# Design review: a minibinder against UPF0102 protein CO149_00475

Target, UPF0102 protein CO149_00475 from Nitrospirota: MTTPSQQFGRSAEELAEEWLRKKGYRILERNLRVGRGELDLIAQHHDTLVFIEVKGRRTNQFGGAPYAIDARKKRQIIKLASSYLAQHGLSNQFCRFDVILIAGTTQGSPKLTHLEQAFEVSSSDWQW

Starting binder, 63 residues: MTLIEKLKEIQKKYKKASPSERSSYELQFLVVVSMLKKENPDAKKFSVTFNEEDGTLDLTIER

Modelled complex:
């Protein structure tokens, strides 16, 4: 059952989209599944295609452990990005991998942190 | 230019790349391998290795 605050509030993904649009990003894809990979958003910013993972937390608790994306998730996102780029013929496209953290999604005053270039390709082995 | 020729061109550029450029070429290589896999659905396995220390991008295809 959706609570009134969530009916007036917005999901983490919707909040991230609004933030990105205000910063000049153009949203291209939402909740994308490519093969076995999943990604929250793909956006264009100037000449850069940005692959964005959104992480939401229910409380507005500030502080705590720094966010770290695990190696398996990084690999999933990079594989999804390579497949997306191949499907669209974009082999020479400049790309970036971002994370958006949103705290307090259920408490009315969410806090957003945009981690630009949270990671890049650096793994040594890939299989298909 | 064929996809194989593109892979070889990326390999040559990667060999000469600065550290800040390597990740971009690594992604480009994966993109072209993904394209090549789509053109070769009967191939059994594609394996890619990035060696940043000696500047190599390797692809092995099992048919």

The site comprised a target helix bearing S82, L85 and A86, the adjoining loop from G89 to F94, strand residues C95 and F97, and the tail from E120 to W128. The binder's second helix lay across these elements, with L27 on target L85, C95, F97 and V121, and L30 on target W126 and W128. Its first strand paired with the tail through the backbones of F46, V48 and F50.

All structures and binding effects here were computed, and none was measured. Each round was compared with the parent sequence, the best design up to that point.

## Round 1: V31K

Binder V31, on the second helix, rested against target S82, L85, A86 and S91. The lysine variant scored far below the parent sequence, and no reliable complex emerged. A long, charged side chain was probably hard to accommodate on this snug, largely nonpolar patch.

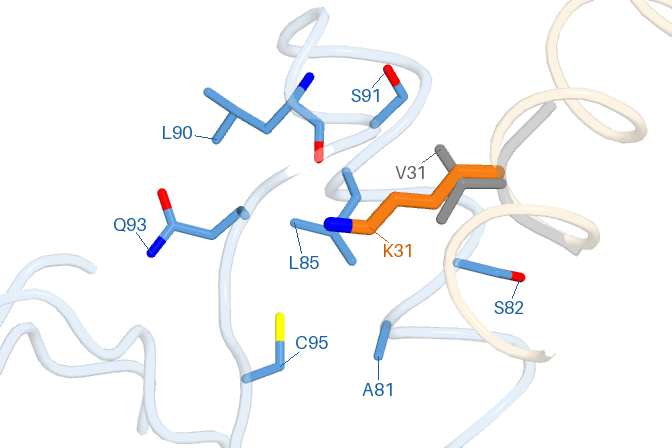
V31K overlaid on the parent pose near target S82, L85 and S91, with the old side chain gray, the new one orange and target residues blue. The close-ups each come from a single predicted structure, whose polar contacts are dashed; a bond that most other predictions lack is treated as absent in the text.

## Round 2: S47P

S47, in the binder's first strand, only grazed target W126 and Q127. Proline was predicted to weaken binding. It made no consistent target contact, and other contacts shifted: binder S24 reached F94 and C95, while L27 left V121 and V33 left W128. Proline restricts the backbone and lacks an amide hydrogen, so it may have distorted the pairing strand.

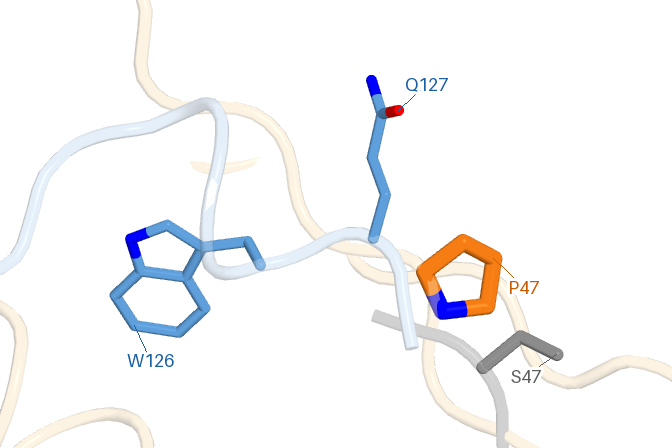
S47P beside target W126 and Q127.

## Round 3: L27G, K38R, F50Y

Binder L27 sat among target L85, C95, F97 and V121, while K38 brushed Q87. F50 touched V121 and W126 and paired with the S124 backbone. Together the mutations scored far below the parent sequence, leaving the placement uncertain. Glycine removes a central hydrophobic side chain and destabilizes helices, making L27G a plausible but unisolated cause.

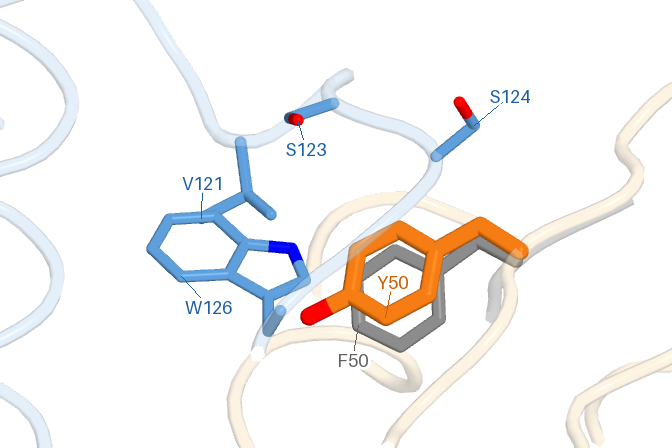
F50Y overlaid on the parent pose near target V121, S124 and W126.

## Round 4: L30Y, K38Q, F46Y, S47Q

Binder L30 lay against target W126 and W128, and F46 met W128 through both packing and a backbone hydrogen bond. K38 lightly touched Q87, as S47 did W126 and Q127. Predicted binding weakened sharply, with no dependable pose. The tyrosines may have crowded the tryptophans or buried unpaired hydroxyls.

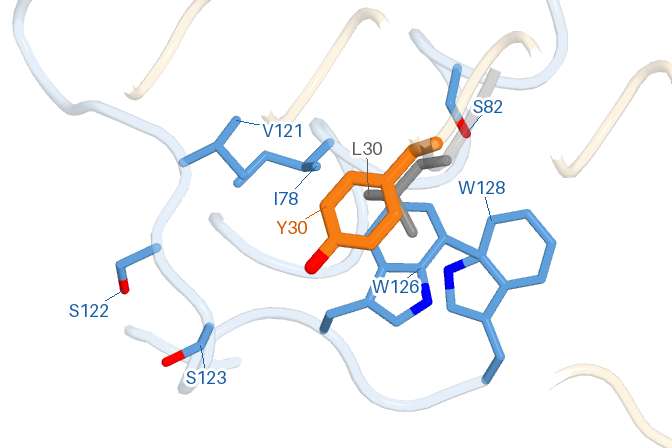
L30Y near target I78, S82, W126 and W128.

## Round 5: E26D, L27I, Q28Y

On the binder helix, E26 touched target V121, L27 occupied its hydrophobic patch, and Q28 skimmed S91 and N92. This variant also fell far below the parent sequence, and its position was unresolved. Aspartate and isoleucine suit helices less well than the residues they replaced, and tyrosine added bulk beside the target loop. Any of these could have contributed.

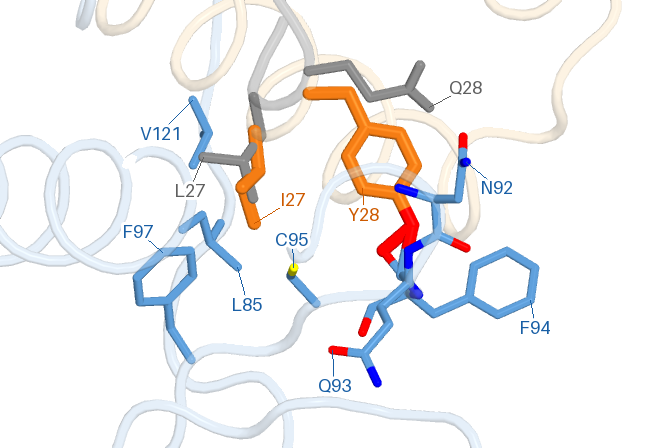
L27I and Q28Y near target L85, N92, F94, F97 and V121.

## Round 6: S23R, K44Y, S47A

Binder S23 contacted target E120 and V121, hydrogen bonding to the former and to the latter's backbone. K44 was marginally in contact with W128, and S47 with W126 and Q127. The combination scored below the parent sequence. R23 formed a salt bridge with E120 but no longer engaged V121, while Y44 and A47 stayed peripheral. An exposed charge pair may have been a poor trade for serine's close fit.

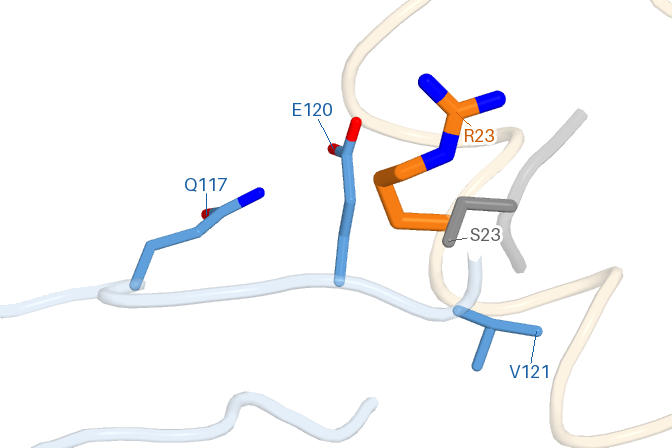
S23R with target Q117, E120 and V121.

## Round 7: K6L

K6, on the binder's first helix, made only glancing contact with target S91. Leucine was predicted to weaken binding greatly, and no convincing complex formed in the model. So faint a contact did not explain the loss, although this position may prefer a long, polar side chain.

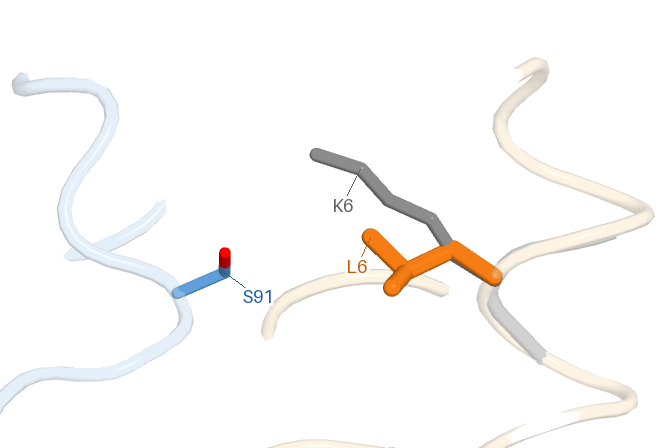
K6L overlaid on the parent pose near target S91.

## Round 8: L27R, L30M, K38R

Binder L27 and L30 covered the hydrophobic surface from target L85 and F97 to W126 and W128, with K38 at the margin near Q87. Replacing them put the design far below the parent sequence, without a trustworthy pose. Burying arginine at position 27 was a likely cost, though the other mutations could have added to it.

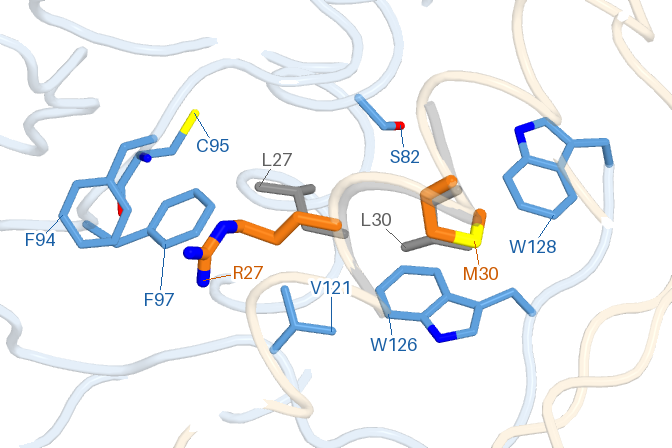
L27R and L30M overlaid on the parent pose near target F97, V121, W126 and W128.

## Round 9: L30F, V31A, T49I, E52M

Binder L30 faced the target tryptophans and V31 the target helix. T49 hydrogen bonded to D125, and E52 lay just within reach of S122. The set scored far below the parent sequence and could not be placed reliably. Enlarging one central residue while shrinking its neighbor may have spoiled the fit, and isoleucine could not supply threonine's hydrogen bond.

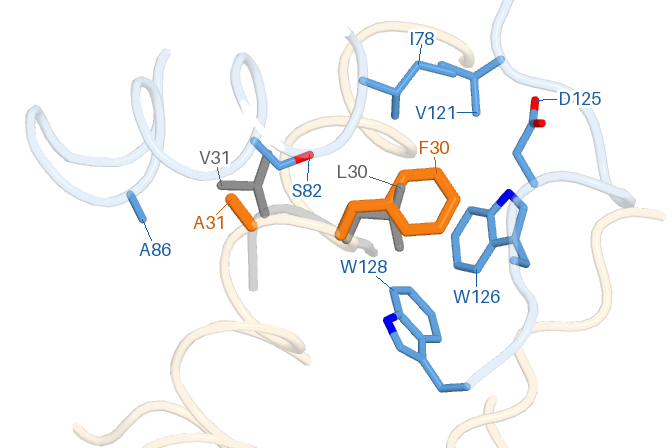
L30F and V31A near target S82, A86, W126 and W128.

## Round 10: M35W, K45F, S47N, T49Y

Binder M35 leaned on target A86 and G89. Along the strand, K45 touched Q127, S47 grazed W126 and Q127, and T49 bonded to D125. A large weakening of binding was predicted, and the pose was unsettled. Bulky aromatics may have suited neither the end of the target helix nor the polar side of its tail.

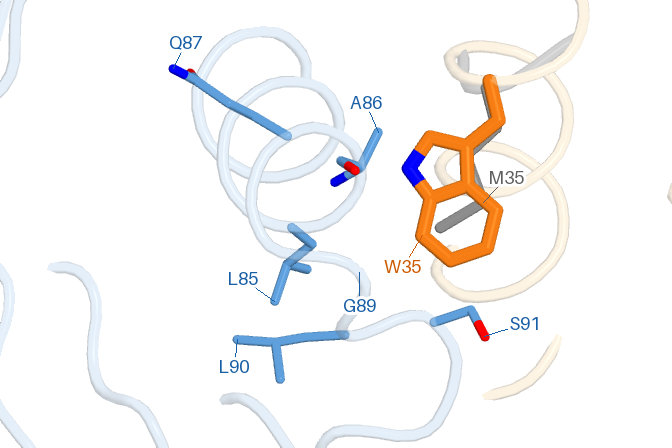
M35W overlaid on the parent pose near target A86, G89 and S91.

## Round 11: K6R, E26L, Q28M, S34L

Binder E26 rested on target V121. The others had only slight contacts: K6 with S91, Q28 with S91 and N92, and S34 with S82, S83, A86 and W128. This variant scored above the parent sequence and replaced it.

R6 hydrogen bonded to target N92 and the S91 backbone. L26 covered V121 and S122, M28 lay along N92, Q93 and F94, and L34 bridged S82 and A86 to W128. Binder S24 and Y25 also reached F94, and S24 bonded to the C95 backbone, though some contacts, including the S23 bond to E120, disappeared. Broader nonpolar packing around an unchanged center probably helped, but no mutation could be credited alone.

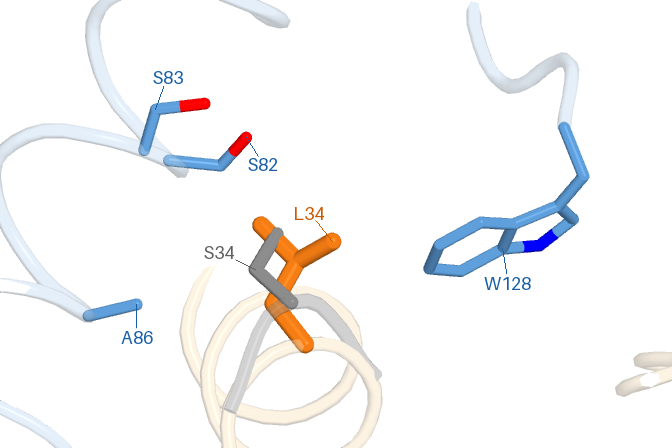
S34L with target S82, S83, A86 and W128.

## Round 12: Y25W, M28L, V31I

Binder Y25 touched target F94, M28 followed N92 through F94, and V31 sat against S82, L85, A86 and S91. These chemically conservative mutations were predicted to weaken binding severely, with no credible pose remaining. Shape may therefore have mattered here as well as hydrophobicity.

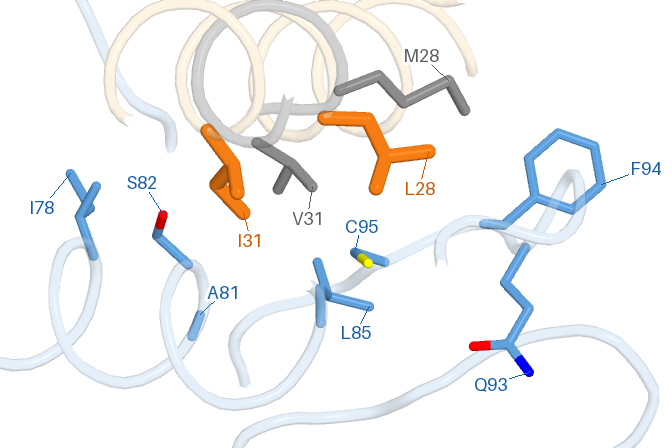
V31I and M28L near target S82, L85, Q93 and F94.

## Round 13: R6K, L26R, L34V

Binder R6 bonded to target S91 and N92, L26 covered V121 and S122, and L34 touched S82, A86 and W128. The variant scored about level with the parent sequence, which was retained. K6 bonded to S91, and V34 kept A86 and W128. R26 preserved the packing and added a bond to the V121 backbone, suggesting that a long side chain could serve there even when charged.

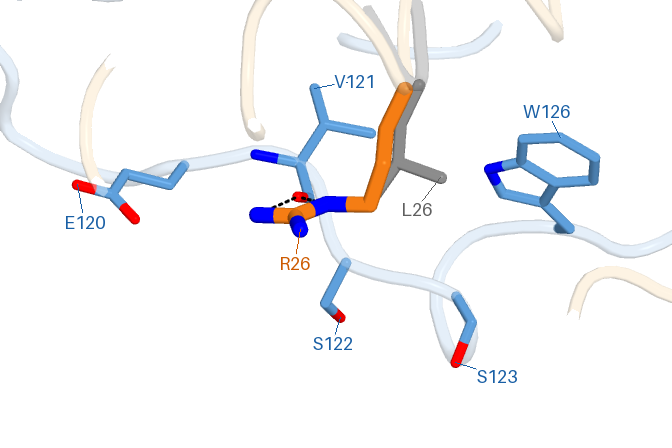
L26R near target E120, V121 and S122.

## Round 14: M28Y

Binder M28 ran along target N92, Q93 and F94. Tyrosine alone dropped the design far below the parent sequence. It lay against L85, L90, S91 and Q93 and bonded to the Q93 backbone, but binder S24 and Y25 lost F94, and V31 lost S91. The rigid ring apparently made its own contacts at its neighbors' expense.

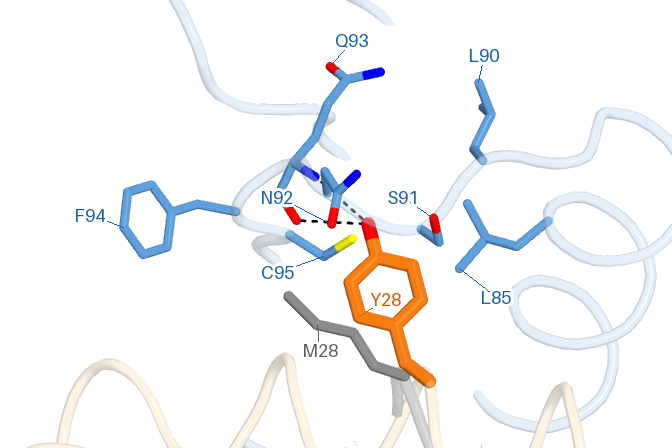
M28Y among target L85, L90, S91, Q93 and F94.

## Round 15: R6Q, V32L, L34Y

Binder R6 engaged target S91 and N92, V32 skimmed S91, and L34 sat between the target helix and W128. Predicted binding was much weaker, and the arrangement became uncertain. Tyrosine may have overfilled a space that had accepted leucine and valine, or glutamine may have failed to replace arginine's bonds.

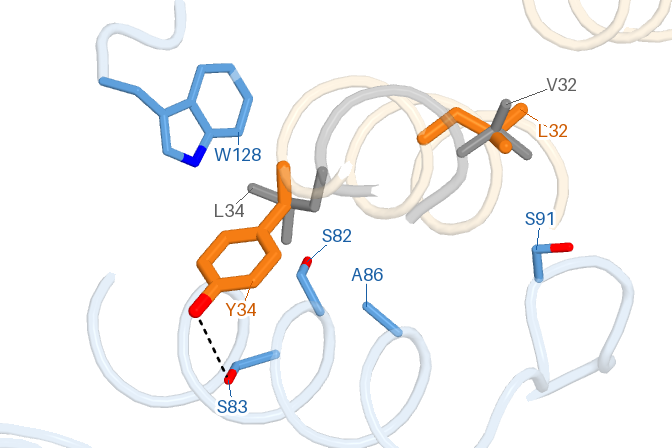
L34Y and V32L near target S82, A86, S91 and W128.

## Round 16: S24N

S24, early in the binder's second helix, touched target F94 and hydrogen bonded to the C95 backbone. Asparagine was predicted to strengthen binding and was carried forward. It made the same contacts, so they did not explain the gain. The larger side chain may simply have fitted better.

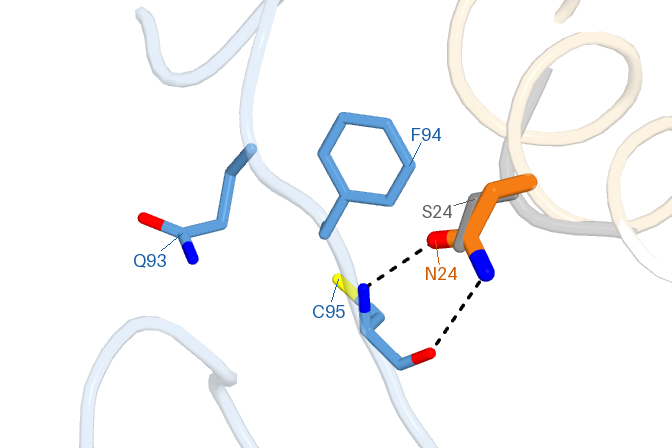
S24N beside target Q93, F94 and C95.

## Round 17: N24H, F50N, E52Y

Binder N24 contacted target F94 and C95. By this stage F50 lay against S123 and W126, and loop residue E52 bonded to S123. The mutations together scored above the parent sequence and were adopted.

H24 kept target F94 but gave up the C95 bond. N50 touched S124 and paired with its backbone, while Y52 rested on S122 and bonded to its backbone. Binder K45 gained a bond to Q127, whereas Y25 and M28 left F94. Better pairing along the serine-rich tail was one possible reason for the gain, though the mutations were not separated.

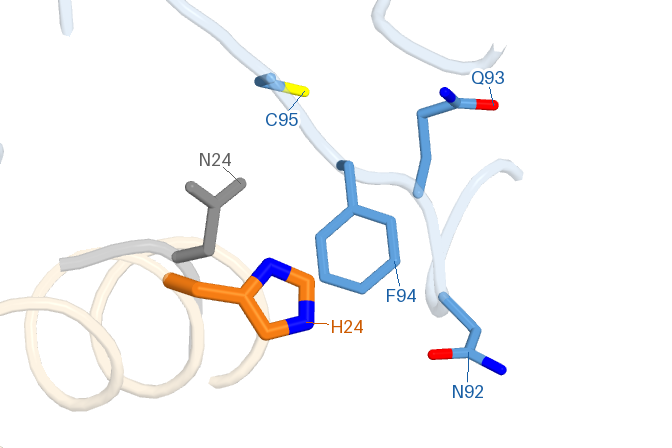
N24H near target N92, Q93, F94 and C95.

## Round 18: Y52V

Binder Y52 lay on target S122 and bonded to its backbone. Valine left predicted binding essentially unchanged, so the parent sequence stayed. V52 touched S123 instead, and binder T49 traded its D125 hydrogen bond for packing. The tyrosine's particular contacts appeared dispensable.

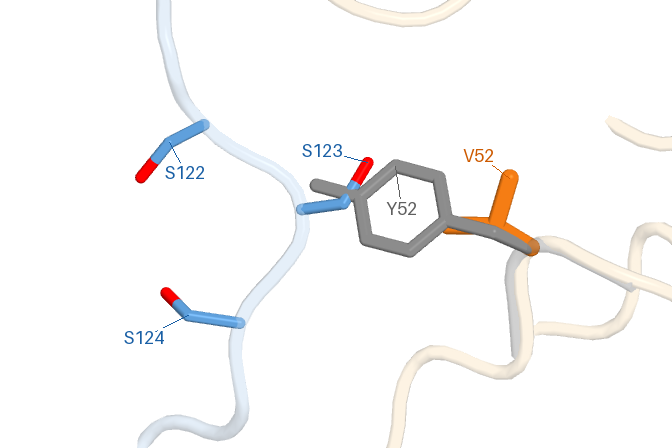
Y52V beside target S122, S123 and S124.

## The final design

The best design came from round 17: MTLIERLKEIQKKYKKASPSERSHYLLMFLVVVLMLKKENPDAKKFSVTNNYEDGTLDLTIER

It carried K6R, S24H, E26L, Q28M, S34L, F50N and E52Y. It scored far above the starting binder, and its interface was predicted with confidence.

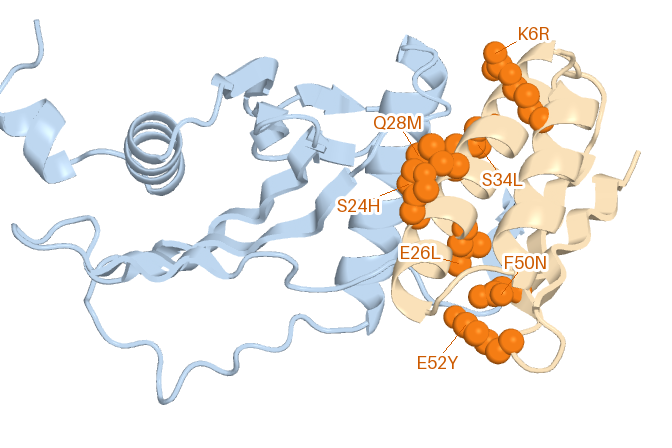
The final complex, with the target pale blue, the binder pale orange and side chains differing from the start as orange spheres.

## What the predictions favored

The predictions favored a compact aliphatic center on the binder helix: L27 against target L85, C95, F97 and V121, L30 against W126 and W128, and V31 against the target helix. Every variant that altered these positions scored far lower, although only V31K was tested alone.

Around that center, they favored flexible methionine at binder position 28 along the target loop, and leucine or valine at 34 beside W128. Position 26 accepted leucine or arginine over V121. The better designs kept serine at 23, had asparagine or histidine at 24 against F94, and had arginine or lysine at 6.

The binder strand formed the other main attachment, with the backbones of positions 46, 48 and 50 paired to target W128, W126 and S124, and polar K45 and T49 facing Q127 and D125. Position 52 accepted tyrosine or valine.

The clearest things to avoid, each predicted to weaken binding by itself, were lysine at binder position 31, tyrosine at 28, proline at 47 and leucine at 6. Combined mutations also cautioned against charge or glycine at 27 and aromatic bulk at 30, 34 or 35.